Nanobody substitutions at a strand edge of a bacterial GIY-YIG protein

The site on this bacterial GIY-YIG domain-containing protein poses a mixed chemical problem. A beta strand offers backbone hydrogen-bonding groups, threonines and glutamates, with helical leucines and a polar loop nearby. A binder has to cover the greasy parts while replacing the water it strips from the polar ones. The structures and binding effects described here are plausible, but all are computed and none is measured.

Target sequence: MAYFVYILRTSSNTLYTGQTSNLGRRLKDHKEKSSRSAKYIRYFPSFELVYTETFPSRIGAMRRELQLKRWPKAKKEALISSDLKLLKEL

Starting nanobody: QVQLVESGGGLVQAGDSLRLACAASGITSSILDVGWFRQAPGKEREYIARIILITGSTYYADSVKGRYTISRDNAKNTAYLQMNSLKPEDTANYYCAAASNIRGGSFEEDYDYWGQGTQVTVSS

Folding the sequences together gives this model.
């Protein structure tokens, strides 16, 4: 079973990092602003899926999610754009 | 594990429209990102458009914005590139590409699988 770490870009150009085993269901929850959607995401009119990463285990995905949540926006932007040189500097 | 085959290329006149298709086979359920690139003779491969399959979100390079439309038919495992108002400078070999993860999406390095290309020639 695959586990996903993903990054959403909000309509206000902020970034949200999440983890899920079912990317389609989770994105539907966020889009519909259901009670299962993240409180932060429900605040914004819309969002875009801008990054994914796949893991064979939930623990691996959870650790990566926590790591990415601590990163400043500029470092996440470098990751999203595949700018490996800039990513190493930040 | 994923094969992509482009079709729909050919010789057309300036101002014409053409629709390219990119048919995917193999383990297609893992694909999240489908893009189109083109390469004119003597030039580097150029990003044109992409679609995020799970959300339907579409993105376009400035050079084709307003003239090209990317779409999908999930039942057929096929992505389409509708090209309108074609110009001689649109002459190129057109490639579709696919990725199992989303990583920016406008560079060749962001894609895991590539088709062999379909030629589009636009005469003046």

Numbering is sequential along each chain, with no antibody scheme. At the start, the binder's CDR3 lies along target L49 to T54 and reaches target I80 and S82. CDR1 touches target T52, while CDR2 meets target E48 and the helix bearing L23 and L27. Each round modifies the parent, meaning the best design so far.

Round 1. What S57R + I102V does to predicted binding is strengthen it. In CDR2, S57 has no lasting contact, whereas the longer, positive arginine forms a salt bridge with target E48. In CDR3, V102 keeps the backbone pairing with target T52 but gives up packing against L49, and binder Y59 stops resting on target E48. The salt bridge is a plausible source of the gain, though neither substitution is isolated. Both carry forward.

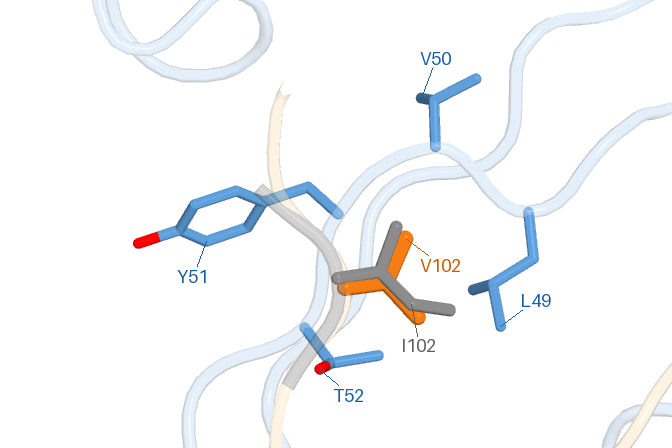
I102V beside target L49 to T52, with the old side chain gray, the new one orange and target residues blue. Each close-up shows one of several predicted models, with close polar atoms joined by dashes; only those that persist from model to model count as bonds in the text.

Round 2. G105V + S106G + D110N is predicted to bind more tightly than the parent. Within CDR3, V105 reaches target S81 where glycine has no stable contact, position 106 stays off the target, and N110 keeps the aspartate's hydrogen bond to target S82. Binder Y59 and V102 regain their lost packing, and R103 adds a hydrogen bond to the target T52 backbone. The whole loop may be seating better, and all three substitutions join the parent.

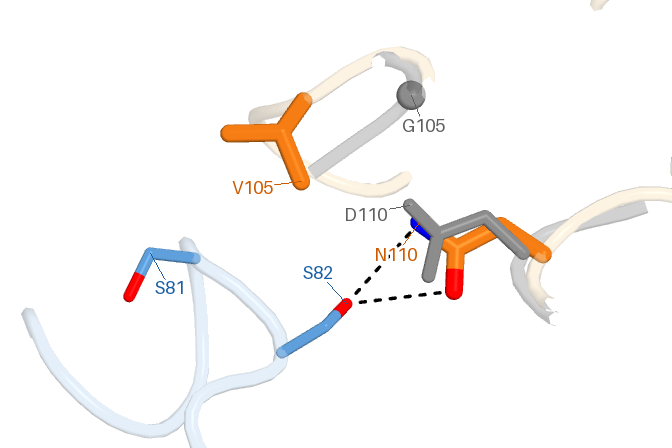
G105V and D110N with target S81 and S82.

Round 3. With F107G, modelled engagement of the target is comparable to the parent's. The CDR3 phenylalanine lies against target S82, and glycine gives that up. An aromatic ring on this small polar residue apparently contributes little. The parent keeps F107.

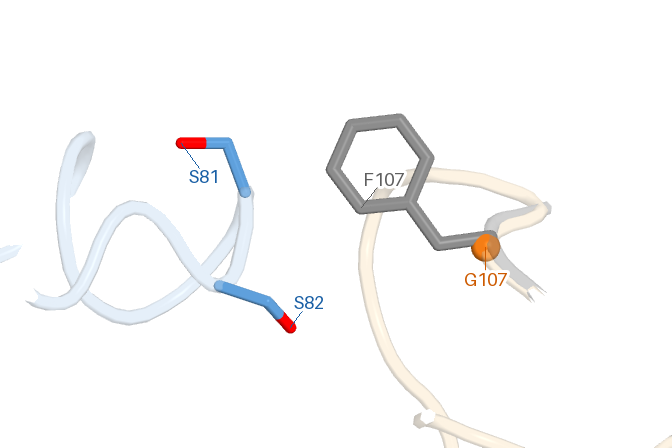
F107G near target S81 and S82.

Round 4. Take R57I + S100T + R103E: it badly hurts predicted binding, leaving no reliable pose. In the parent, R57 pairs with target E48, S100 grazes target T54, and R103 lies on target Y51 while bonding to the T52 backbone. Removing two positive charges and adding a negative one probably suits this acidic strand poorly, but the blame cannot be divided.

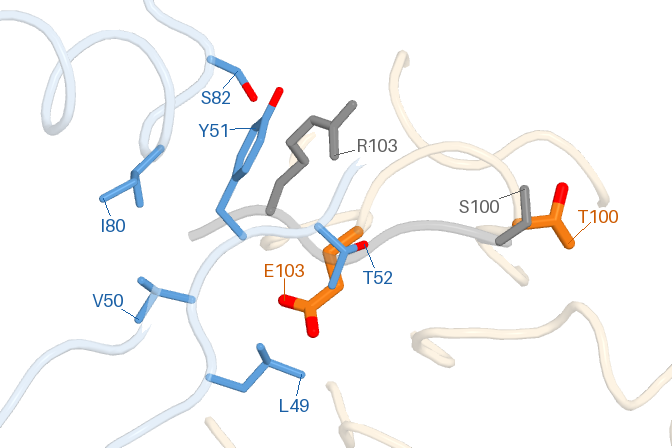
R103E and S100T laid onto the parent's pose, with target L49 to T52, I80 and S82.

Round 5. The binder is modified through L32T, and its computed affinity falls sharply. The CDR1 leucine rests on target T52, a contact the shorter, more polar threonine does not hold. Binder V102 also comes away from target L49, suggesting that the leucine helps support CDR3 as well.

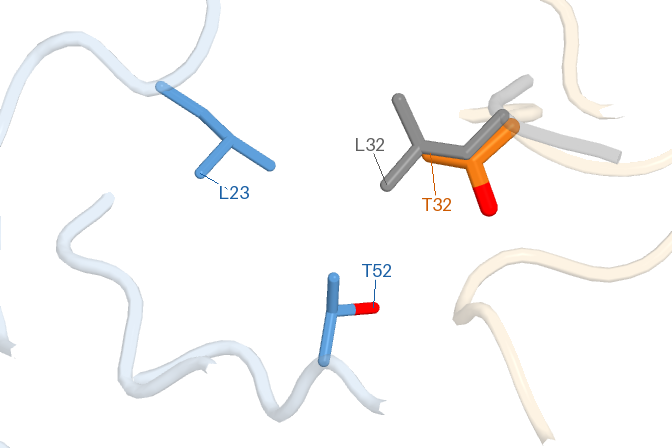
L32T with target L23 and T52.

Round 6. What Y59N does is weaken predicted binding. The CDR2 tyrosine both lies against target E48 and hydrogen-bonds to it. Asparagine can also donate a hydrogen bond, but seems too short to reach. Farther off, binder G104 loses a backbone bond to target V50, and binder V105 leaves target S81.

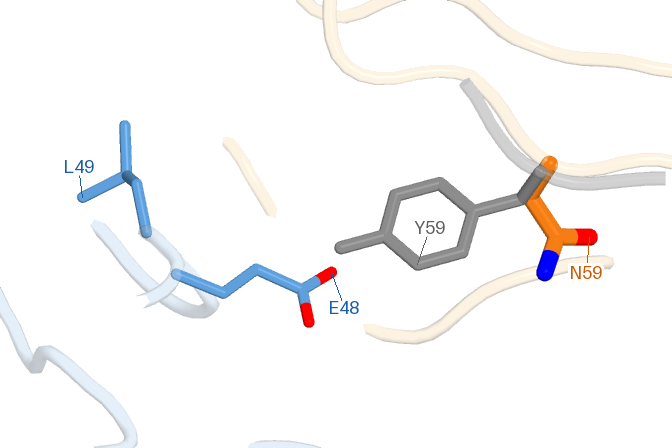
Y59N beside target E48 and L49.

Round 7. R57S + V102G + G106S is expected to bind far more loosely than the parent, and it cannot be placed with confidence. Two substitutions restore starting residues, one of them removing the charge that pairs with target E48. V102G deletes the side chain that covers target L49 to T52, and may also loosen the backbone that pairs with the strand. It is a likely contributor, though not isolated.

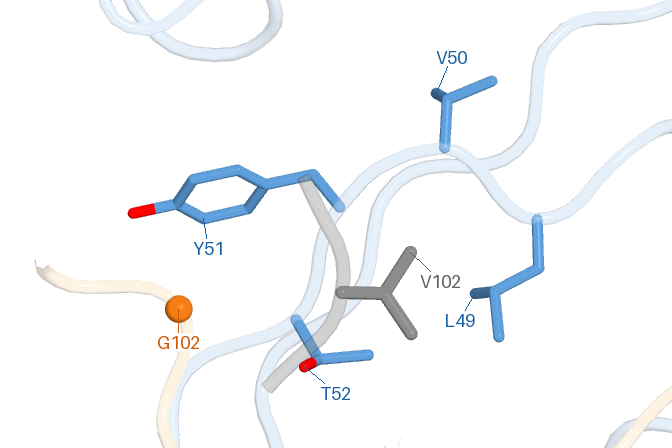
V102G superimposed on the parent's pose, with target L49 to T52.

Round 8. The effect of I52M on modelled engagement is a large reduction, with no dependable pose. This CDR2 isoleucine only brushes target L49, so direct contacts do not explain the result. Its branched side chain may brace the binder's own loops in a way flexible methionine cannot.

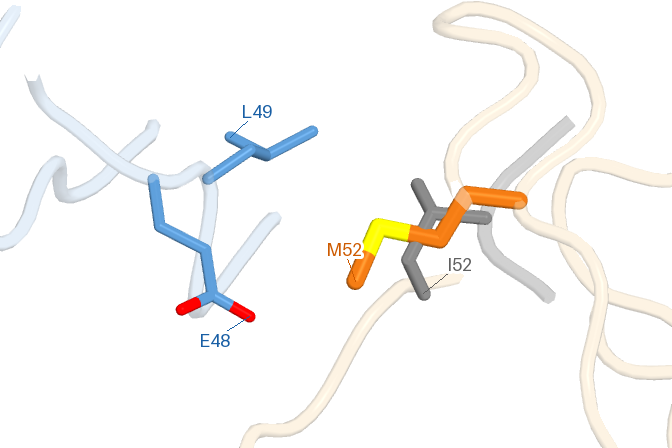
Binder substitution I52M near target E48 and L49.

Round 9. Consider I54S + V102I + N110D, which greatly hurts predicted binding and leaves the pose unresolved. Binder I102 and D110 both make target contacts in the starting design, so suspicion falls on I54S. The parent's CDR2 isoleucine nestles among target L23, L27 and L49, a hydrophobic patch that a small hydroxyl side chain would cover poorly.

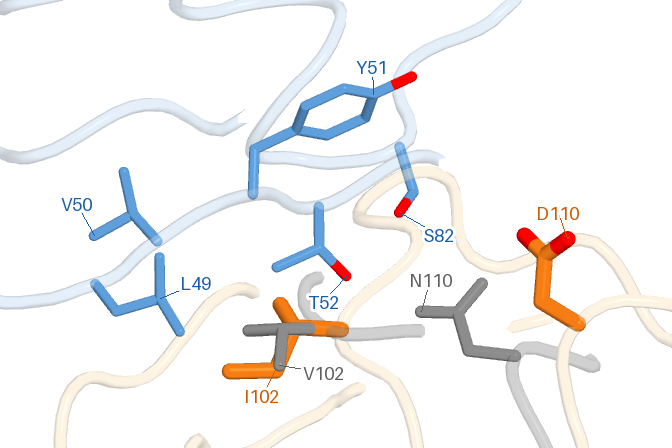
V102I and N110D with target L49 to T52 and S82.

Round 10. With Y59F + N101E, expected affinity drops steeply and no trustworthy complex emerges. Phenylalanine lacks the hydroxyl that binder Y59 offers target E48. In CDR3, N101 hydrogen-bonds to target T52 and T54 while lying against E53, and glutamate would replace its donor group with a negative charge beside that acid. Either change could be responsible.

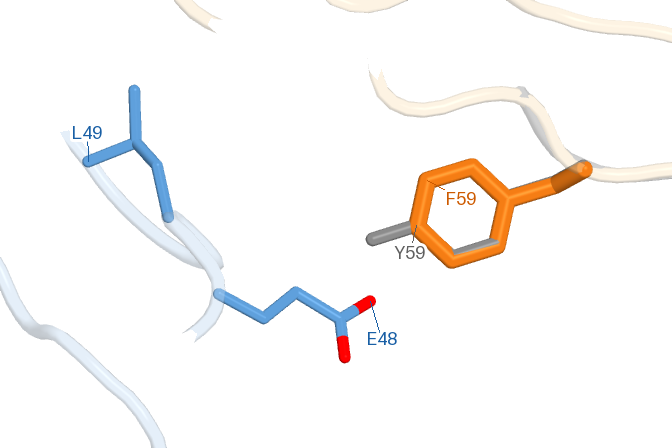
Y59F laid onto the parent's pose, beside target E48 and L49.

Round 11. What V102T + N110H does to computed binding is weaken it severely, with no settled pose. Threonine has roughly valine's shape but would put a hydroxyl into the packing against target L49 to T52. Histidine substitutes a bulkier ring for the amide that bonds to target S82. The two costs cannot be separated.

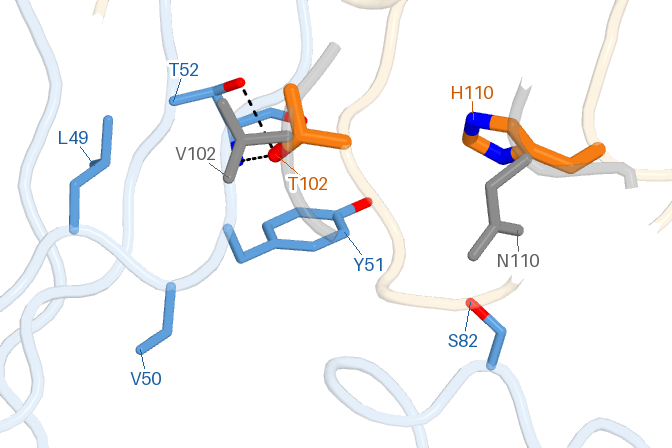
V102T and N110H alongside target L49 to T52 and S82.

Round 12. R57H + N110L comes out much looser than the parent in the prediction. Binder H57 still touches target E48, but this shorter, mostly neutral residue makes no salt bridge. Binder L110 merely grazes target S82, with the hydrogen bond gone, and N101 loses its packing against target T52. Proximity seems a poor replacement for polar pairing.

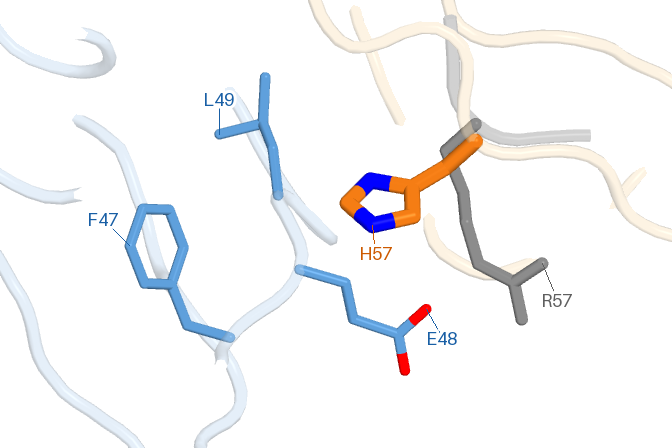
R57H with target F47, E48 and L49.

Round 13. Under N101S, predicted engagement is greatly reduced, and the binder has no reliable placement. Serine is still polar, but one short hydroxyl probably cannot span target T52 and T54 and lie against E53 as asparagine does. Because this substitution comes alone, it points directly to the importance of binder N101.

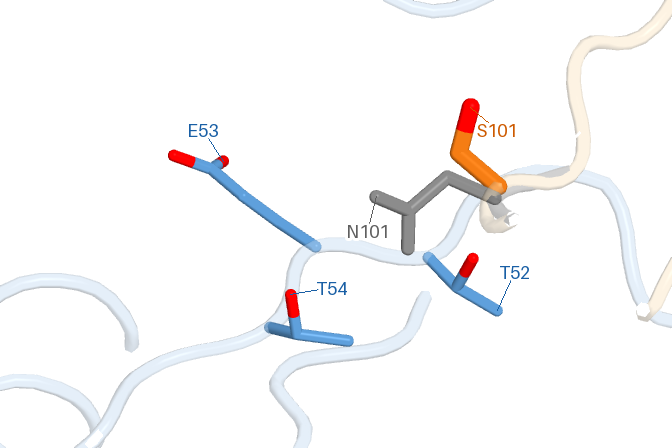
N101S beside target T52, E53 and T54.

Round 14. Now take N101S + G104R, which does heavy damage to modelled binding and gives no convincing pose. In the parent's CDR3, G104 makes backbone hydrogen bonds to both target V50 and I80, and arginine might crowd that junction. N101S is already very costly alone, however, so this says little about G104R.

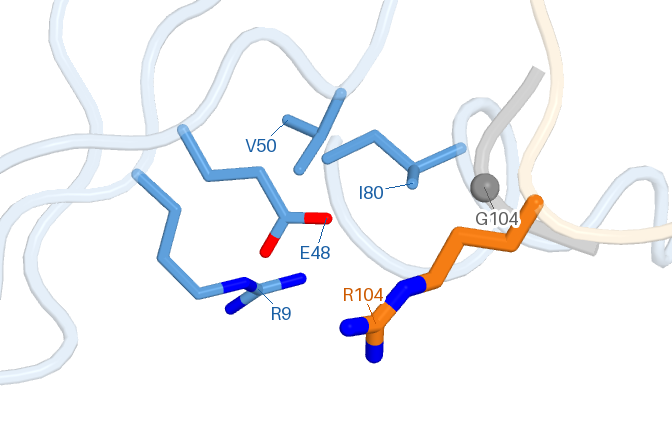
G104R among target R9, E48, V50 and I80.

Round 15. Modified by R57N + G104L, the binder loses much of its predicted affinity. N57 only skims target E48, without the salt bridge. L104 keeps the backbone bond to target V50 but trades the one to I80 for packing. Binder V102 and V105 lose contact with target Y51 and S81 respectively, and a new bond from N101 to the target T54 backbone does not compensate. Lost charge and a displaced loop may both contribute.

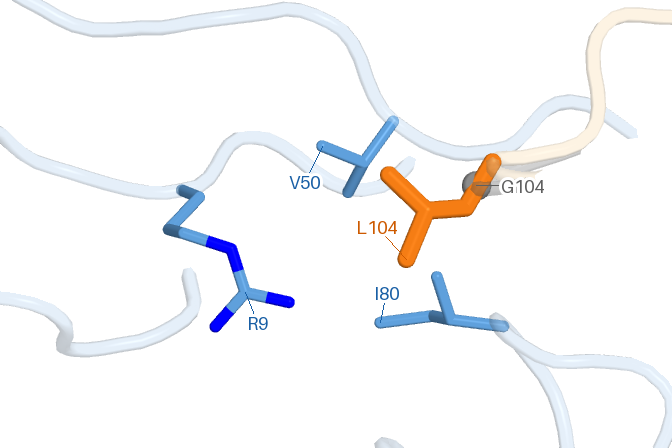
G104L with target R9, V50 and I80.

Round 16. What Y59S + R103M + G104L does to expected binding is weaken it greatly, leaving the pose uncertain. Serine lacks the tyrosine's reach toward target E48, methionine cannot reproduce the arginine's bond to the target T52 backbone, and leucine adds bulk between target V50 and I80. Any of these could matter.

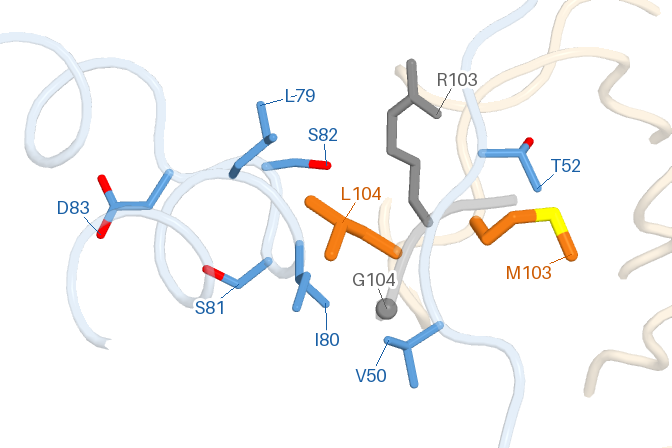
R103M and G104L overlaid on the parent's pose, with target V50, T52 and L79 to D83.

Round 17. L32I + N101F is predicted to be far looser than the parent, with no credible pose. Phenylalanine removes the amide that bonds to target T52 and T54, which fits the sensitivity seen with N101S. Isoleucine reshapes the CDR1 contact with target T52, but its own effect is unknown.

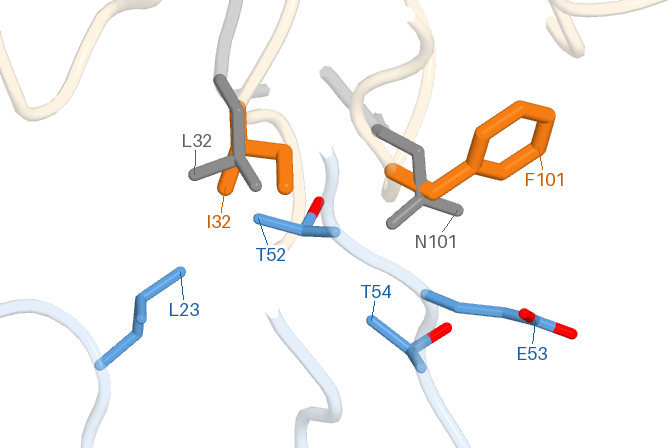
N101F and L32I with target L23 and T52 to T54.

Round 18. The effect of F107K on computed engagement is an improvement over the parent. Where the CDR3 ring simply rests on target S82, lysine hydrogen-bonds to the backbone of target S81 and S82. Since glycine here changes little, the gain likely comes from the new bonds more than from removing the ring. A flexible amine suits exposed carbonyls, and nearby target D83 may favor the charge. K107 carries forward.

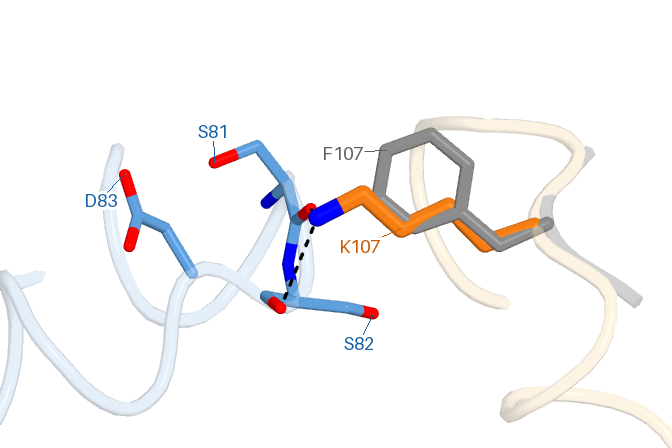
F107K beside target S81, S82 and D83.

Round 19. Consider Y59N + R103P: it hurts predicted binding badly. N59 again loses hold of target E48. Proline gives up the arginine's contacts with target Y51 and T52 and scarcely reaches V50. Binder R57 gains packing against target E48, but L32 leaves target T52, and V102 and G104 both lose target V50. Y59N is harmful alone, and proline probably adds to the damage by distorting CDR3. The parent stands.

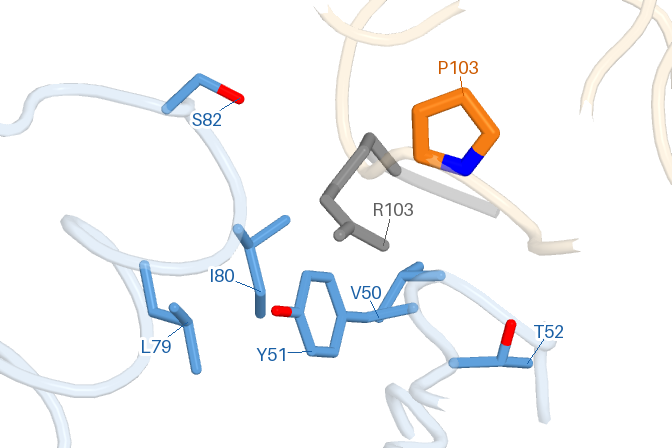
R103P with target V50 to T52, L79, I80 and S82.

The best design is the one from round 18, carrying S57R + I102V + G105V + S106G + F107K + D110N. It is predicted to bind far better than the start, with a confidently modelled interface.

Final sequence: QVQLVESGGGLVQAGDSLRLACAASGITSSILDVGWFRQAPGKEREYIARIILITGRTYYADSVKGRYTISRDNAKNTAYLQMNSLKPEDTANYYCAAASNVRGVGKEENYDYWGQGTQVTVSS

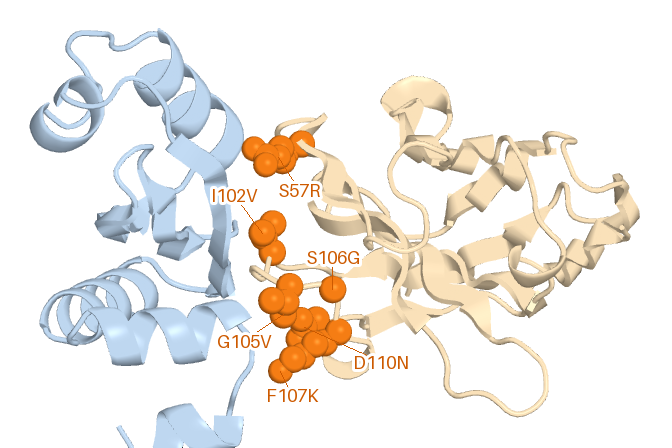
The whole final complex, with the target pale blue, the binder pale orange and side chains that differ from the start as orange spheres.

The predictions favor a CDR3 that pairs with the target strand and fits closely around it. That means asparagine at binder 101 to bridge target T52 and T54, and a branched hydrophobic residue at 102. Binder R103 and G104 extend the bonding to the target backbone, although they are only ever changed alongside other residues. At target S81 and S82, lysine is preferred at binder 107, accompanied by V105 for packing and N110 for a hydrogen bond.

Outside CDR3, the favored arrangement meets target E48 with a long positive side chain at binder 57 and tyrosine at 59. It keeps binder L32 against target T52, binder I54 on the leucine patch and binder I52 unchanged, with the evidence for 54 and 57 resting on combined substitutions. The changes to avoid, by these predictions, are shortening the side chains that reach polar partners, making the hydrophobic contacts polar, bringing acids toward the acidic strand, and putting proline at binder 103 or bulk at 104.